What stands out in this site is a lone isoleucine partway along a target helix, with a lysine just before it and a glutamate a few residues after. A binder has to cover that greasy spot and still satisfy the charges around it. The target is the putative pre-16S rRNA nuclease from an Aerophobetes bacterium, and the binder is a 70-residue helical minibinder. Everything below, structures and binding effects alike, was computed from structure-based predictions; nothing was measured.

Target: MTILCLDVGDKRIGVAVSDPSESIAQGIEQISRDKHPDKGIGRIKELIHTYKTGKLVVGQPLGLRGEKGTQAQKVEKFVNYLRSQINIPIILIDETLSTAAAEKILREAKLTLSKRKKVKDKLAAAIILEDYLEWQRSEIRNSAGKLDSP
Starting binder: SRIEDSIRSMREAIRFMERVGGREPLRLARAFSEVLRRFLDSIGRGFREFRYRLLLAELLVDAFREELAQ

In silico complex, binder last:
């Protein structure tokens, strides 16, 4: 089963997905939310089915000290509603550093406005998922190291 | 060891490349990029920004393919 990752904004949702072995991240889609959250929800359900997703990861834009601002509260409200609509686990993770990294890389790439808009949300979601997968690999490595220690 | 982990990671990435590989050059380039990212991850943490730039490069390739298909 795969992991699907969401970067939830006011107007758009960036989407990334893992391979079935949960090793690599791929930015796949930018969902327009329109004026109805259900259009975003419906598309998320389709992606969960298409990719055989077993876990959803959602970035939460916390402050540098973990505080919840207005955007973080909006994301939490969206996730609470989403939990009522799907039956797979949803994990919230702090996206502050991942989002900052995406913005830095996009500035350095000097892309046209058109290309930047096409990739920005997908890149942010892909970086969030890459960091989550790296965290998972680190936890597995530490557990295996303890078990294999002399 | 880190070396043994790196070898294991490279083998898994090669198997992934074989599963998704075909004659389409962009798909093969994507698969190779994923192999390289996994290898760099396994040998050190100092390559984080390099991995992020690979993610961007993959997205730009996809965007160019979309434009050509129109």
């Amino acid at each position: 089963m795969t992991i699907l990752c969401l970067d939830v904004g006011d107007k758009r949702i960036g989407v990334a997905v893992s391979d079935p072995s949960e090793s690599i991240a791929q930015g796949i889609e930018q969902i327009s939310r329109d004026k109805h959250p259900d259009k975003g929800i419906g598309r998320i359900k389709e992606l969960i089915h298409t990719y055989k997703t077993g876990k959803l990861v959602v970035g939460q834009p916390l402050g540098l000290r973990g505080e919840k601002g207005t955007q973080a509260q909006k994301v939490e409200k969206f996730v609470n509603y989403l939990r009522s609509q799907i039956n797979i686990p949803i994990i919230l993770i702090d996206e502050t550093l991942s989002t900052a990294a995406a913005e830095k890389i996009l500035r350095e790439a000097k892309l046209t406005l058109s290309k930047r808009k096409k990739v920005k949300d997908k890149l942010a979601a892909a970086i969030i998922l890459e960091d989550y997968l790296e965290w998972q690999r680190s936890e597995i490595r530490n557990s295996a190291g303890k078990l294999d220690s002399p | 060891s880190r070396i043994e982990d790196s070898i294991r990671s490279m083998r898994e990435a090669i198997r992934f490349m074989e599963r998704v590989g075909g004659r389409e050059p962009l798909r093969l380039a994507r698969a190779f990029s994923e192999v390289l990212r996994r290898f760099l991850d396994s040998i050190g943490r100092g390559f984080r920004e390099f991995r992020y730039r690979l993610l961007l490069a993959e997205l730009l390739v996809d965007a160019f393919r979309e434009e050509l298909a129109q």

The isoleucine is target Ile105. In the starting model, the binder's third helix did most of the work. Binder Tyr52, Arg53 and Leu56 all contacted Ile105, with Tyr52 also hydrogen-bonded to target Asp131. Further along, binder Leu55 and Leu59 covered target Ala126, Ile127, Val119 and Leu123. Charge pairs ringed this core: binder Arg51 with target Glu130, Arg53 with Glu108, and Glu67 with Lys118. Each round below changed the best design so far, the incumbent.

Round 1 combined Arg51→Asp, Tyr52→Val and Leu59→Tyr, all on helix 3. Arg51 had paired with target Glu130, Tyr52 had covered Ala101, Ile105 and Ile127, and Leu59 had sat against Gly27, Val119, Lys122 and Leu123. Model output for the trio: impaired binding to the target. The incumbent stayed. The new contacts couldn't be placed with confidence, so any reason is tentative, but an aspartate facing Glu130 would probably repel it. The other two changes may have contributed.

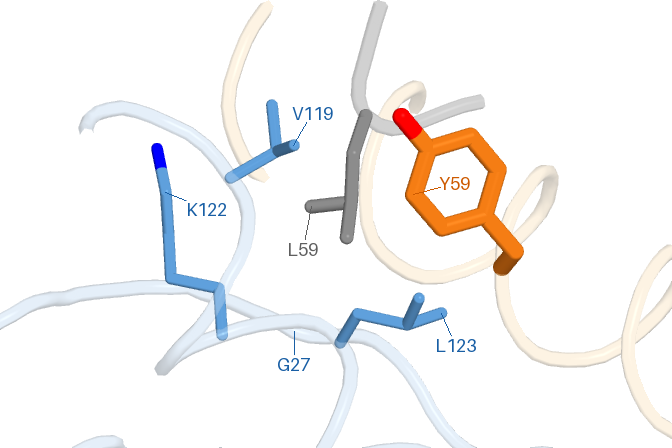
Leu59→Tyr laid onto the earlier design's pose, with the old side chain gray, the new one orange and target Gly27, Val119, Lys122 and Leu123 blue. These views use one predicted model apiece and draw its polar contacts as dashes; only those that persist from model to model count as bonds in the text.

Round 2 took Leu59 alone, as Leu59→Ile, at the same spot against Gly27, Val119, Lys122 and Leu123. Carrying this change, the binder was predicted to form an interaction about matching the incumbent's, so the incumbent stayed. Ile59 kept Val119, Lys122 and Leu123 and lost only Gly27. The likely reason is that isoleucine is as greasy as leucine and nearly the same shape.

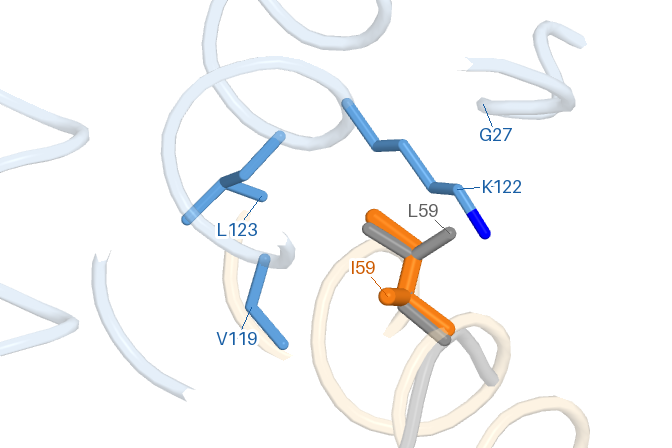
Leu59→Ile beside target Gly27, Val119, Lys122 and Leu123.

Round 3 brought Met17→Leu on helix 1 together with Ala63→Val and Phe64→Tyr near the end of helix 3. None of the three old residues had a steady target contact. Carrying all three, the modelled complex appeared far more stable than the incumbent, and the trio was carried forward. Val63 now lay against target Lys115 and Lys118, and Tyr64 against Lys115, while Leu17 still touched nothing. The pose also shifted: binder Arg2 gained a salt bridge with Glu130, and Arg27's side chain hydrogen-bonded to the backbone of Ala109 and Lys110. The larger Val63 probably helped cover the lysines' carbon chains, but the round can't say which change mattered most.

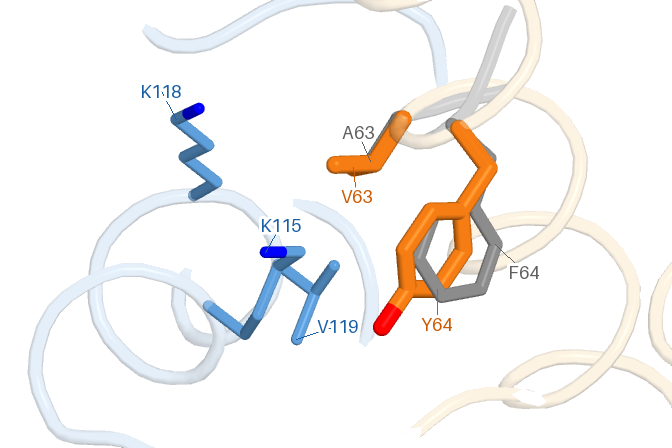
Ala63→Val and Phe64→Tyr near target Lys115, Lys118 and Val119.

Round 4 was a single change on helix 2, Leu40→Glu, where the leucine had no steady target contact. The predicted effect on binding was favorable, and Glu40 joined the incumbent. The glutamate made no steady contact either, so the contacts don't explain the gain. One guess is that a charged side chain suits an exposed position better than a greasy one.

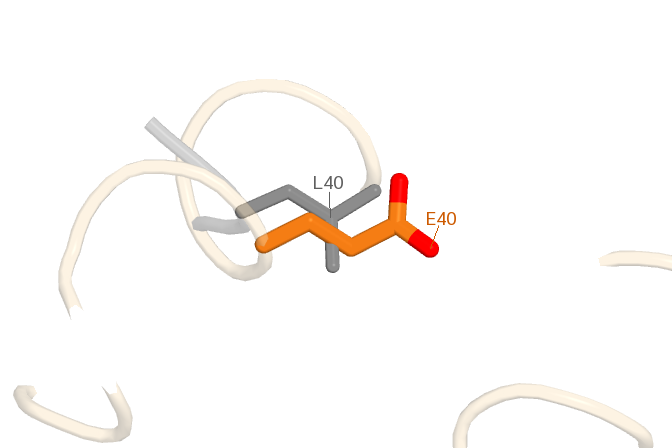
Leu40→Glu, with no target residue close enough to be drawn.

Round 5 put three earlier residues back: Glu40→Leu, Val63→Ala and Tyr64→Phe. Glu40 touched nothing on the target, Val63 covered Lys115 and Lys118, and Tyr64 lay on Lys115. With the binder carrying all three, the complex was predicted to be much less stable, so the incumbent stayed. Ala63 made only marginal contact with the two lysines, whereas Phe64 still covered Lys115. The lost charge at 40 and the smaller side chain at 63 are both plausible causes, and this round doesn't separate them.

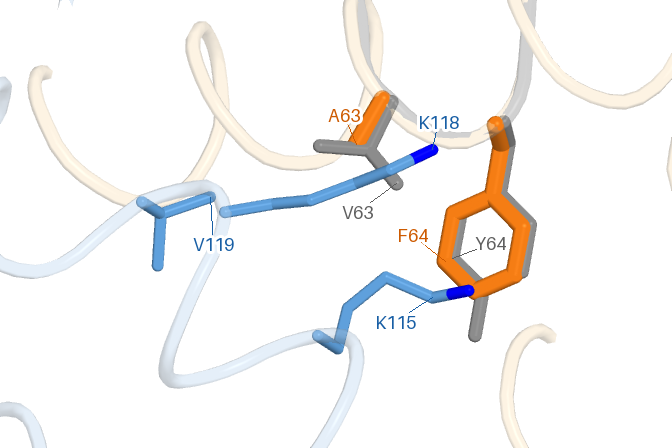
Val63→Ala and Tyr64→Phe near target Lys115, Lys118 and Val119.

Round 6 was Glu58→Gln on helix 3, at a position with no steady target contact. Predicted binding strength seemed about level with the incumbent, which stayed. Gln58 touched nothing either, which probably explains why losing the charge made so little difference.

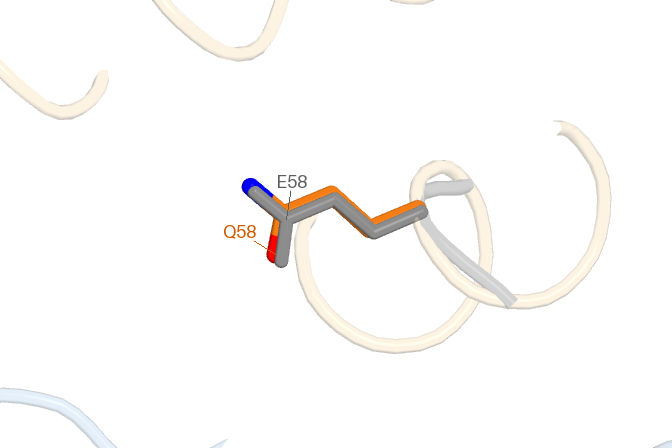
Glu58→Gln, with no target residue close enough to be drawn.

Round 7 moved to helix 2 with Glu24→Trp. Glu24 had formed a salt bridge with target Lys115. Model output for this change: strongly impaired binding to the target. The incumbent stayed. Trp24 found no steady contact, and the pose shifted, costing Arg2 its salt bridge with Glu130 and Arg27 its hydrogen bond to the Ala109 backbone. The likely reason is that tryptophan has no negative charge to offer the lysine.

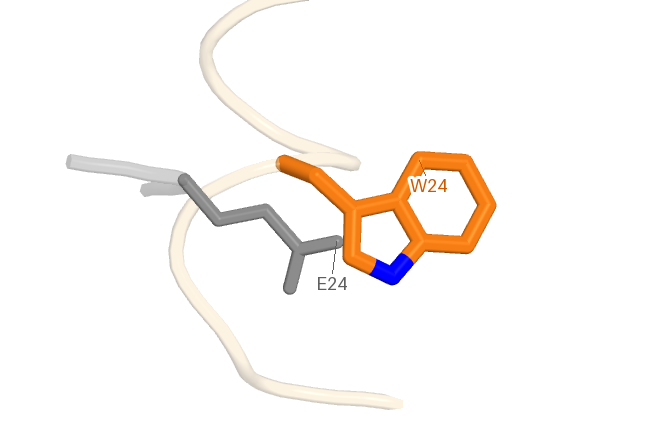
Glu24→Trp, with the old binder laid onto the new pose and no target residue close enough to be drawn.

Round 8 combined Pro25→Ala, Arg53→Trp and Leu55→Asn. Pro25 had no steady contact. Arg53 covered Ile105 and paired with Glu108, though it also sat near Lys104, a like charge. Leu55 lay against Ala126, Ile127 and Glu130. Carrying the three, the binder formed a predicted interaction far weaker than the incumbent's, and the incumbent stayed. Trp53 covered Ala101 and Ile105 but had no charge for Glu108. Asn55 still touched Ala126 and Ile127 and hydrogen-bonded to Glu130. The pose shifted, and Glu24 lost its bridge to Lys115. A polar asparagine in a greasy patch is a reasonable suspect, but nothing here isolates it.

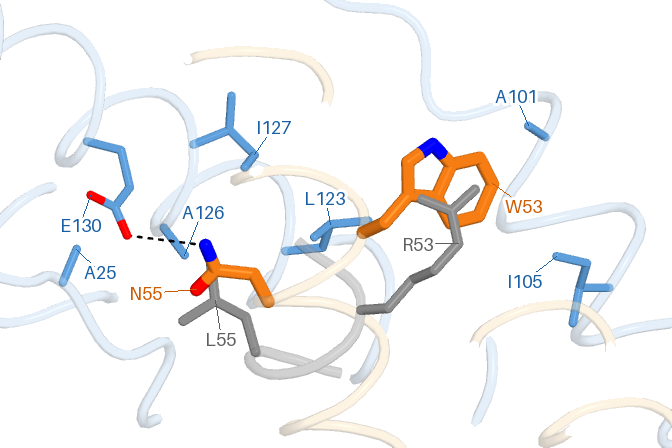
Arg53→Trp and Leu55→Asn among target Ala25, Ala101, Ile105, Leu123, Ala126, Ile127 and Glu130.

Round 9 tried Tyr64→Glu alone, where the tyrosine lay on target Lys115. Carrying it, the modelled complex appeared about as stable as the incumbent, which stayed. Glu64 formed a salt bridge with Lys115, while Glu67 lost its own bridge to that lysine. The likely reason is that one negative partner simply replaced another.

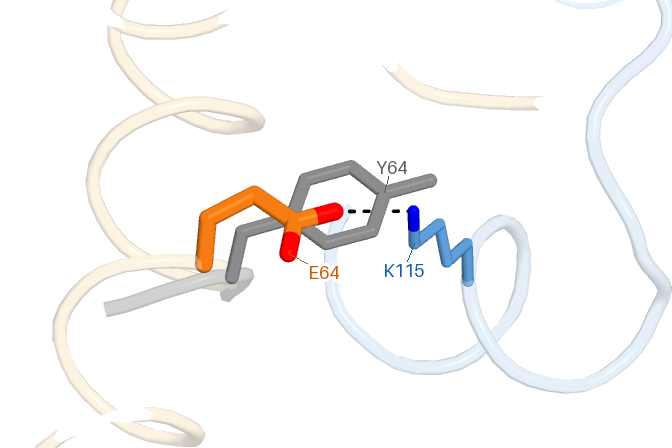
Tyr64→Glu beside target Lys115.

Round 10 paired Glu24→Gln with Leu59→Ile and Glu67→Asp. Glu24 bridged to Lys115, Leu59 sat against Gly27, Val119, Lys122 and Leu123, and Glu67 bridged to Lys115 and Lys118. The predicted effect on binding was strongly unfavorable, and the incumbent stayed. Gln24 had no steady contact, Asp67 kept both bridges, and Ile59 lost only Gly27. Ile59 had made little difference in the starting design, so the lost charge at 24 is the likelier cause, though not a proven one.

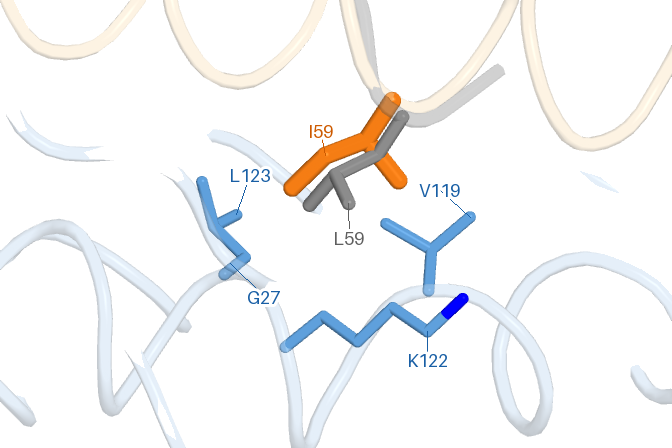
Leu59→Ile beside target Gly27, Val119, Lys122 and Leu123.

Round 11 combined Arg27→Asn, Arg53→Lys and Val63→Ile. Arg27's side chain hydrogen-bonded to the backbone of Ala109 and Lys110, Arg53 covered Ile105 and paired with Glu108, and Val63 lay on Lys115 and Lys118. With all three in place, the complex was predicted to be about as stable as before, so the incumbent stayed. Asn27 lost its contacts, Lys53 kept Ile105 but not the Glu108 bridge, and Ile63 kept both lysines. The swaps at 53 and 63 were conservative in charge and greasiness, which may be why so little changed.

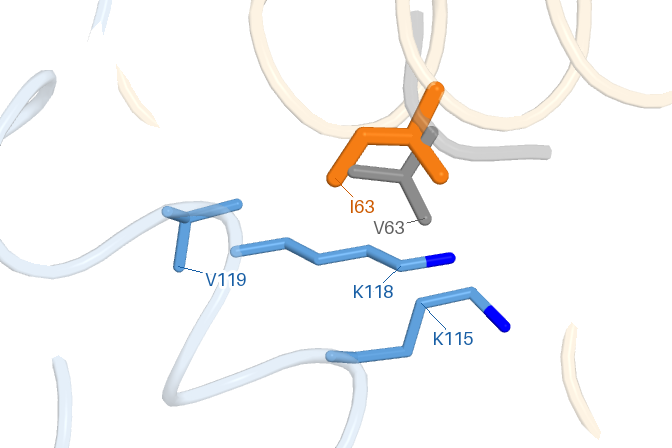
Val63→Ile near target Lys115, Lys118 and Val119.

Round 12 returned to the Lys115 partner with Glu24→Leu. Predicted binding strength seemed far lower than the incumbent's, and the incumbent stayed. Leu24 made no steady contact, and the pose shifted, again losing Arg2's bridge to Glu130. As with tryptophan, the missing negative charge is the likely reason.

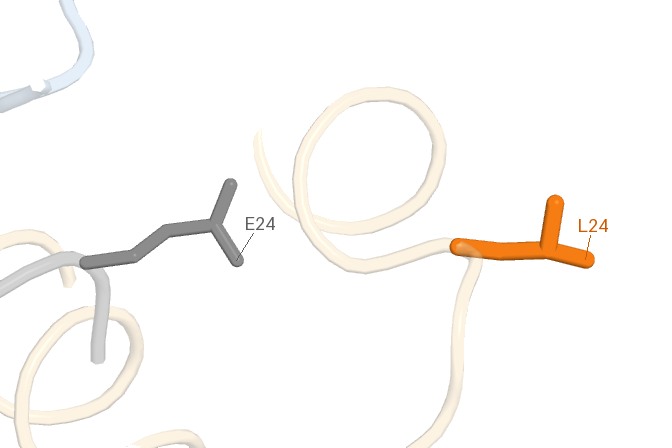
Glu24→Leu, with the old binder laid onto the new pose and no target residue close enough to be drawn.

Round 13 was Arg51→Phe alone, at the position that bridged to target Glu130. Model output for this change: impaired binding to the target. The incumbent stayed. Phe51 had only fleeting contact with Glu130, probably because an uncharged ring can't replace the arginine's charge.

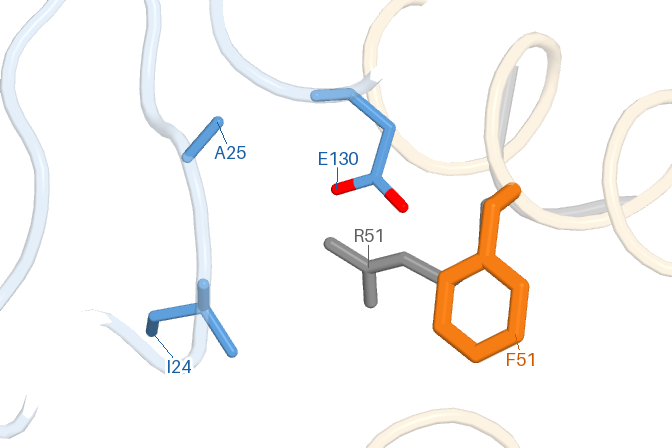
Arg51→Phe near target Ile24, Ala25 and Glu130.

Round 14 joined Arg2→Lys, Val63→Ala and Glu67→Gly. Arg2 bridged to Glu130, Val63 covered Lys115 and Lys118, and Glu67 bridged to both lysines. Carrying these, the binder was predicted to form an interaction about matching the incumbent's, so the incumbent stayed. Lys2 kept the Glu130 bridge and added contacts at Ser23 and Ile24. Ala63 and Gly67 gave up most or all of theirs. The charge kept at position 2 may have offset those losses.

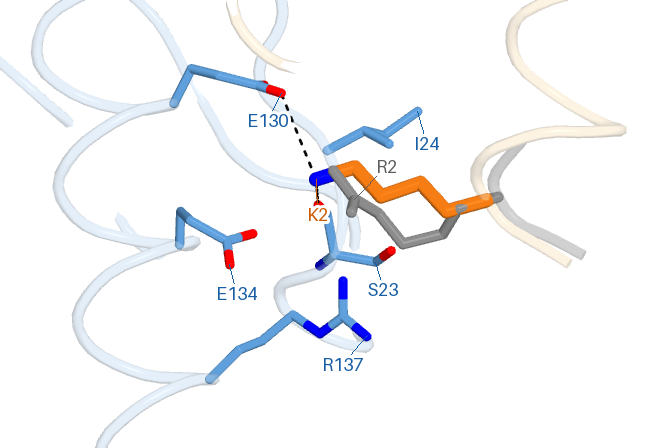
Arg2→Lys near target Ser23, Ile24, Glu130, Glu134 and Arg137.

Round 15 combined Arg27→Gln, Arg48→Lys and Leu59→His. Arg27 held the Ala109 and Lys110 backbone, Arg48 only grazed Asp131, and Leu59 filled its usual greasy spot. Carrying the three, the modelled complex appeared less stable than the incumbent, which stayed. Gln27 lost its contacts and Lys48 changed little. His59 hydrogen-bonded to the Gly27 backbone but lost Leu123. The more polar histidine is the likeliest culprit, though it wasn't tested alone.

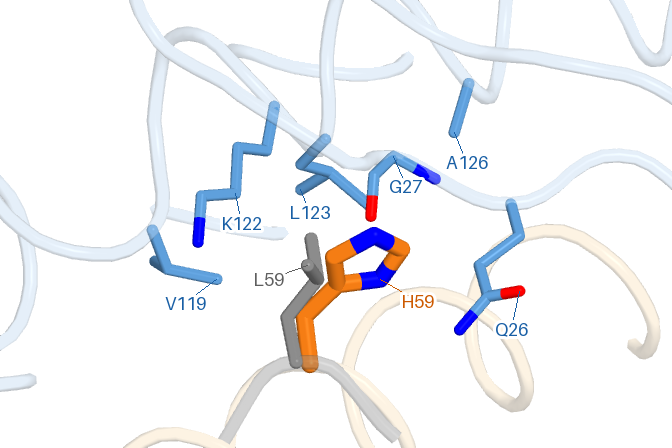
Leu59→His near target Gln26, Gly27, Val119, Lys122, Leu123 and Ala126.

Round 16 brought Glu24→Ile, Leu28→Phe and Leu55→Ile. Glu24 bridged to Lys115, Leu28 touched Leu111, and Leu55 covered Ala126, Ile127 and Glu130. The predicted effect on binding was strongly unfavorable, and the incumbent stayed. Ile24 and Phe28 had no steady contacts, Ile55 swapped Ile127 for Leu123, and the pose shifted. Losing the charge at 24 fits the earlier rounds, but the other two changes can't be cleared.

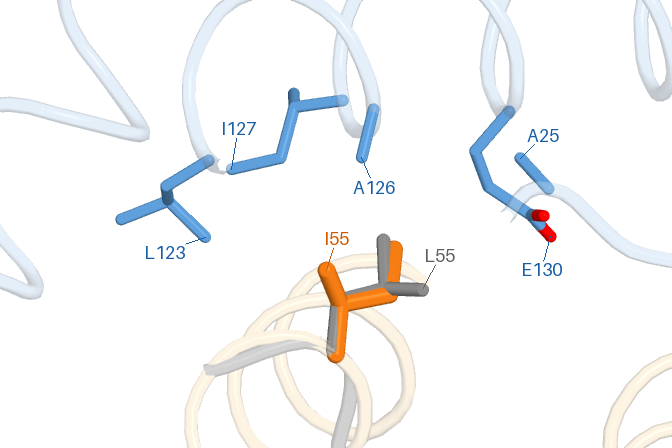
Leu55→Ile among target Ala25, Leu123, Ala126, Ile127 and Glu130.

Round 17 combined Tyr52→Trp, Leu56→Tyr and Leu59→Ile. Tyr52 covered Ala101, Ile105 and Ile127 and hydrogen-bonded to Asp131, Leu56 touched Ile105, Val119 and Leu123, and Leu59 sat in its usual place. With all three, the complex was predicted to be less stable, and the incumbent stayed. Trp52 kept the Asp131 hydrogen bond but lost Ile105. Tyr56 gained Ala109 and Leu111, so contact count alone doesn't explain the result. The bulkier rings may have fitted poorly.

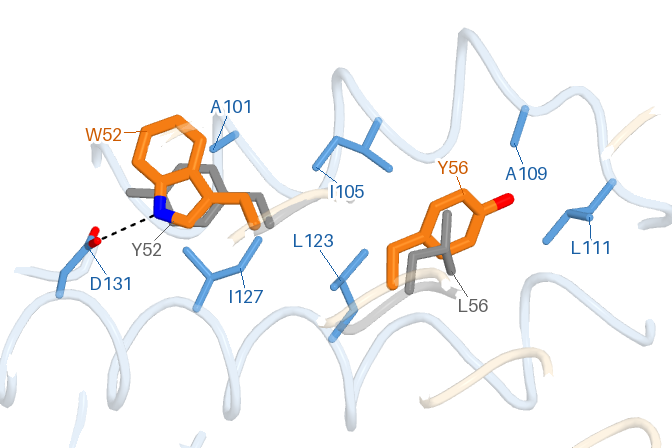
Tyr52→Trp and Leu56→Tyr among target Ala101, Ile105, Ala109, Leu111, Leu123, Ile127 and Asp131.

The overall best was therefore the design reached in round 4, with Leu17, Glu40, Val63 and Tyr64. It was predicted to bind far better than the starting design.

Final binder: SRIEDSIRSMREAIRFLERVGGREPLRLARAFSEVLRRFEDSIGRGFREFRYRLLLAELLVDVYREELAQ

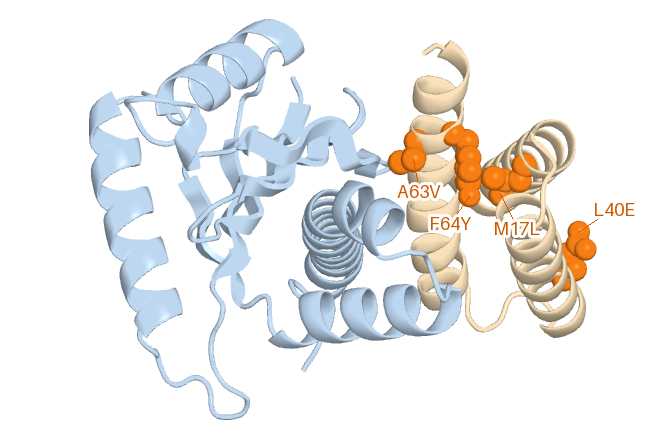
The whole final complex, target pale blue and binder pale orange, with the side chains that differ from the start as orange spheres.

So what does this target want? The predictions favor a greasy helix 3 stripe framed by well-placed charges. Position 24 gave the most consistent signal: keep a glutamate there for Lys115, since Trp and Leu each did far worse alone, and Gln and Ile did so in combinations. Position 51 wants a positive charge facing Glu130; Phe lost alone and Asp lost in a trio. At 59, use Leu or Ile; Tyr and His appeared only in losing combinations. Tyr52, Leu55 and Leu56 look worth keeping, but their replacements were never tested alone. Glu40 is favored over Leu, for reasons the contacts don't show.

The rim looks more forgiving. Tyr64 could become Glu, and Lys at 2 or 53, Asn at 27, Ile or Ala at 63 and Gly at 67 were all tolerated within combinations. Above all, avoid removing the negative charge at 24 or the positive charge at 51, and be wary of polar side chains in the greasy stripe.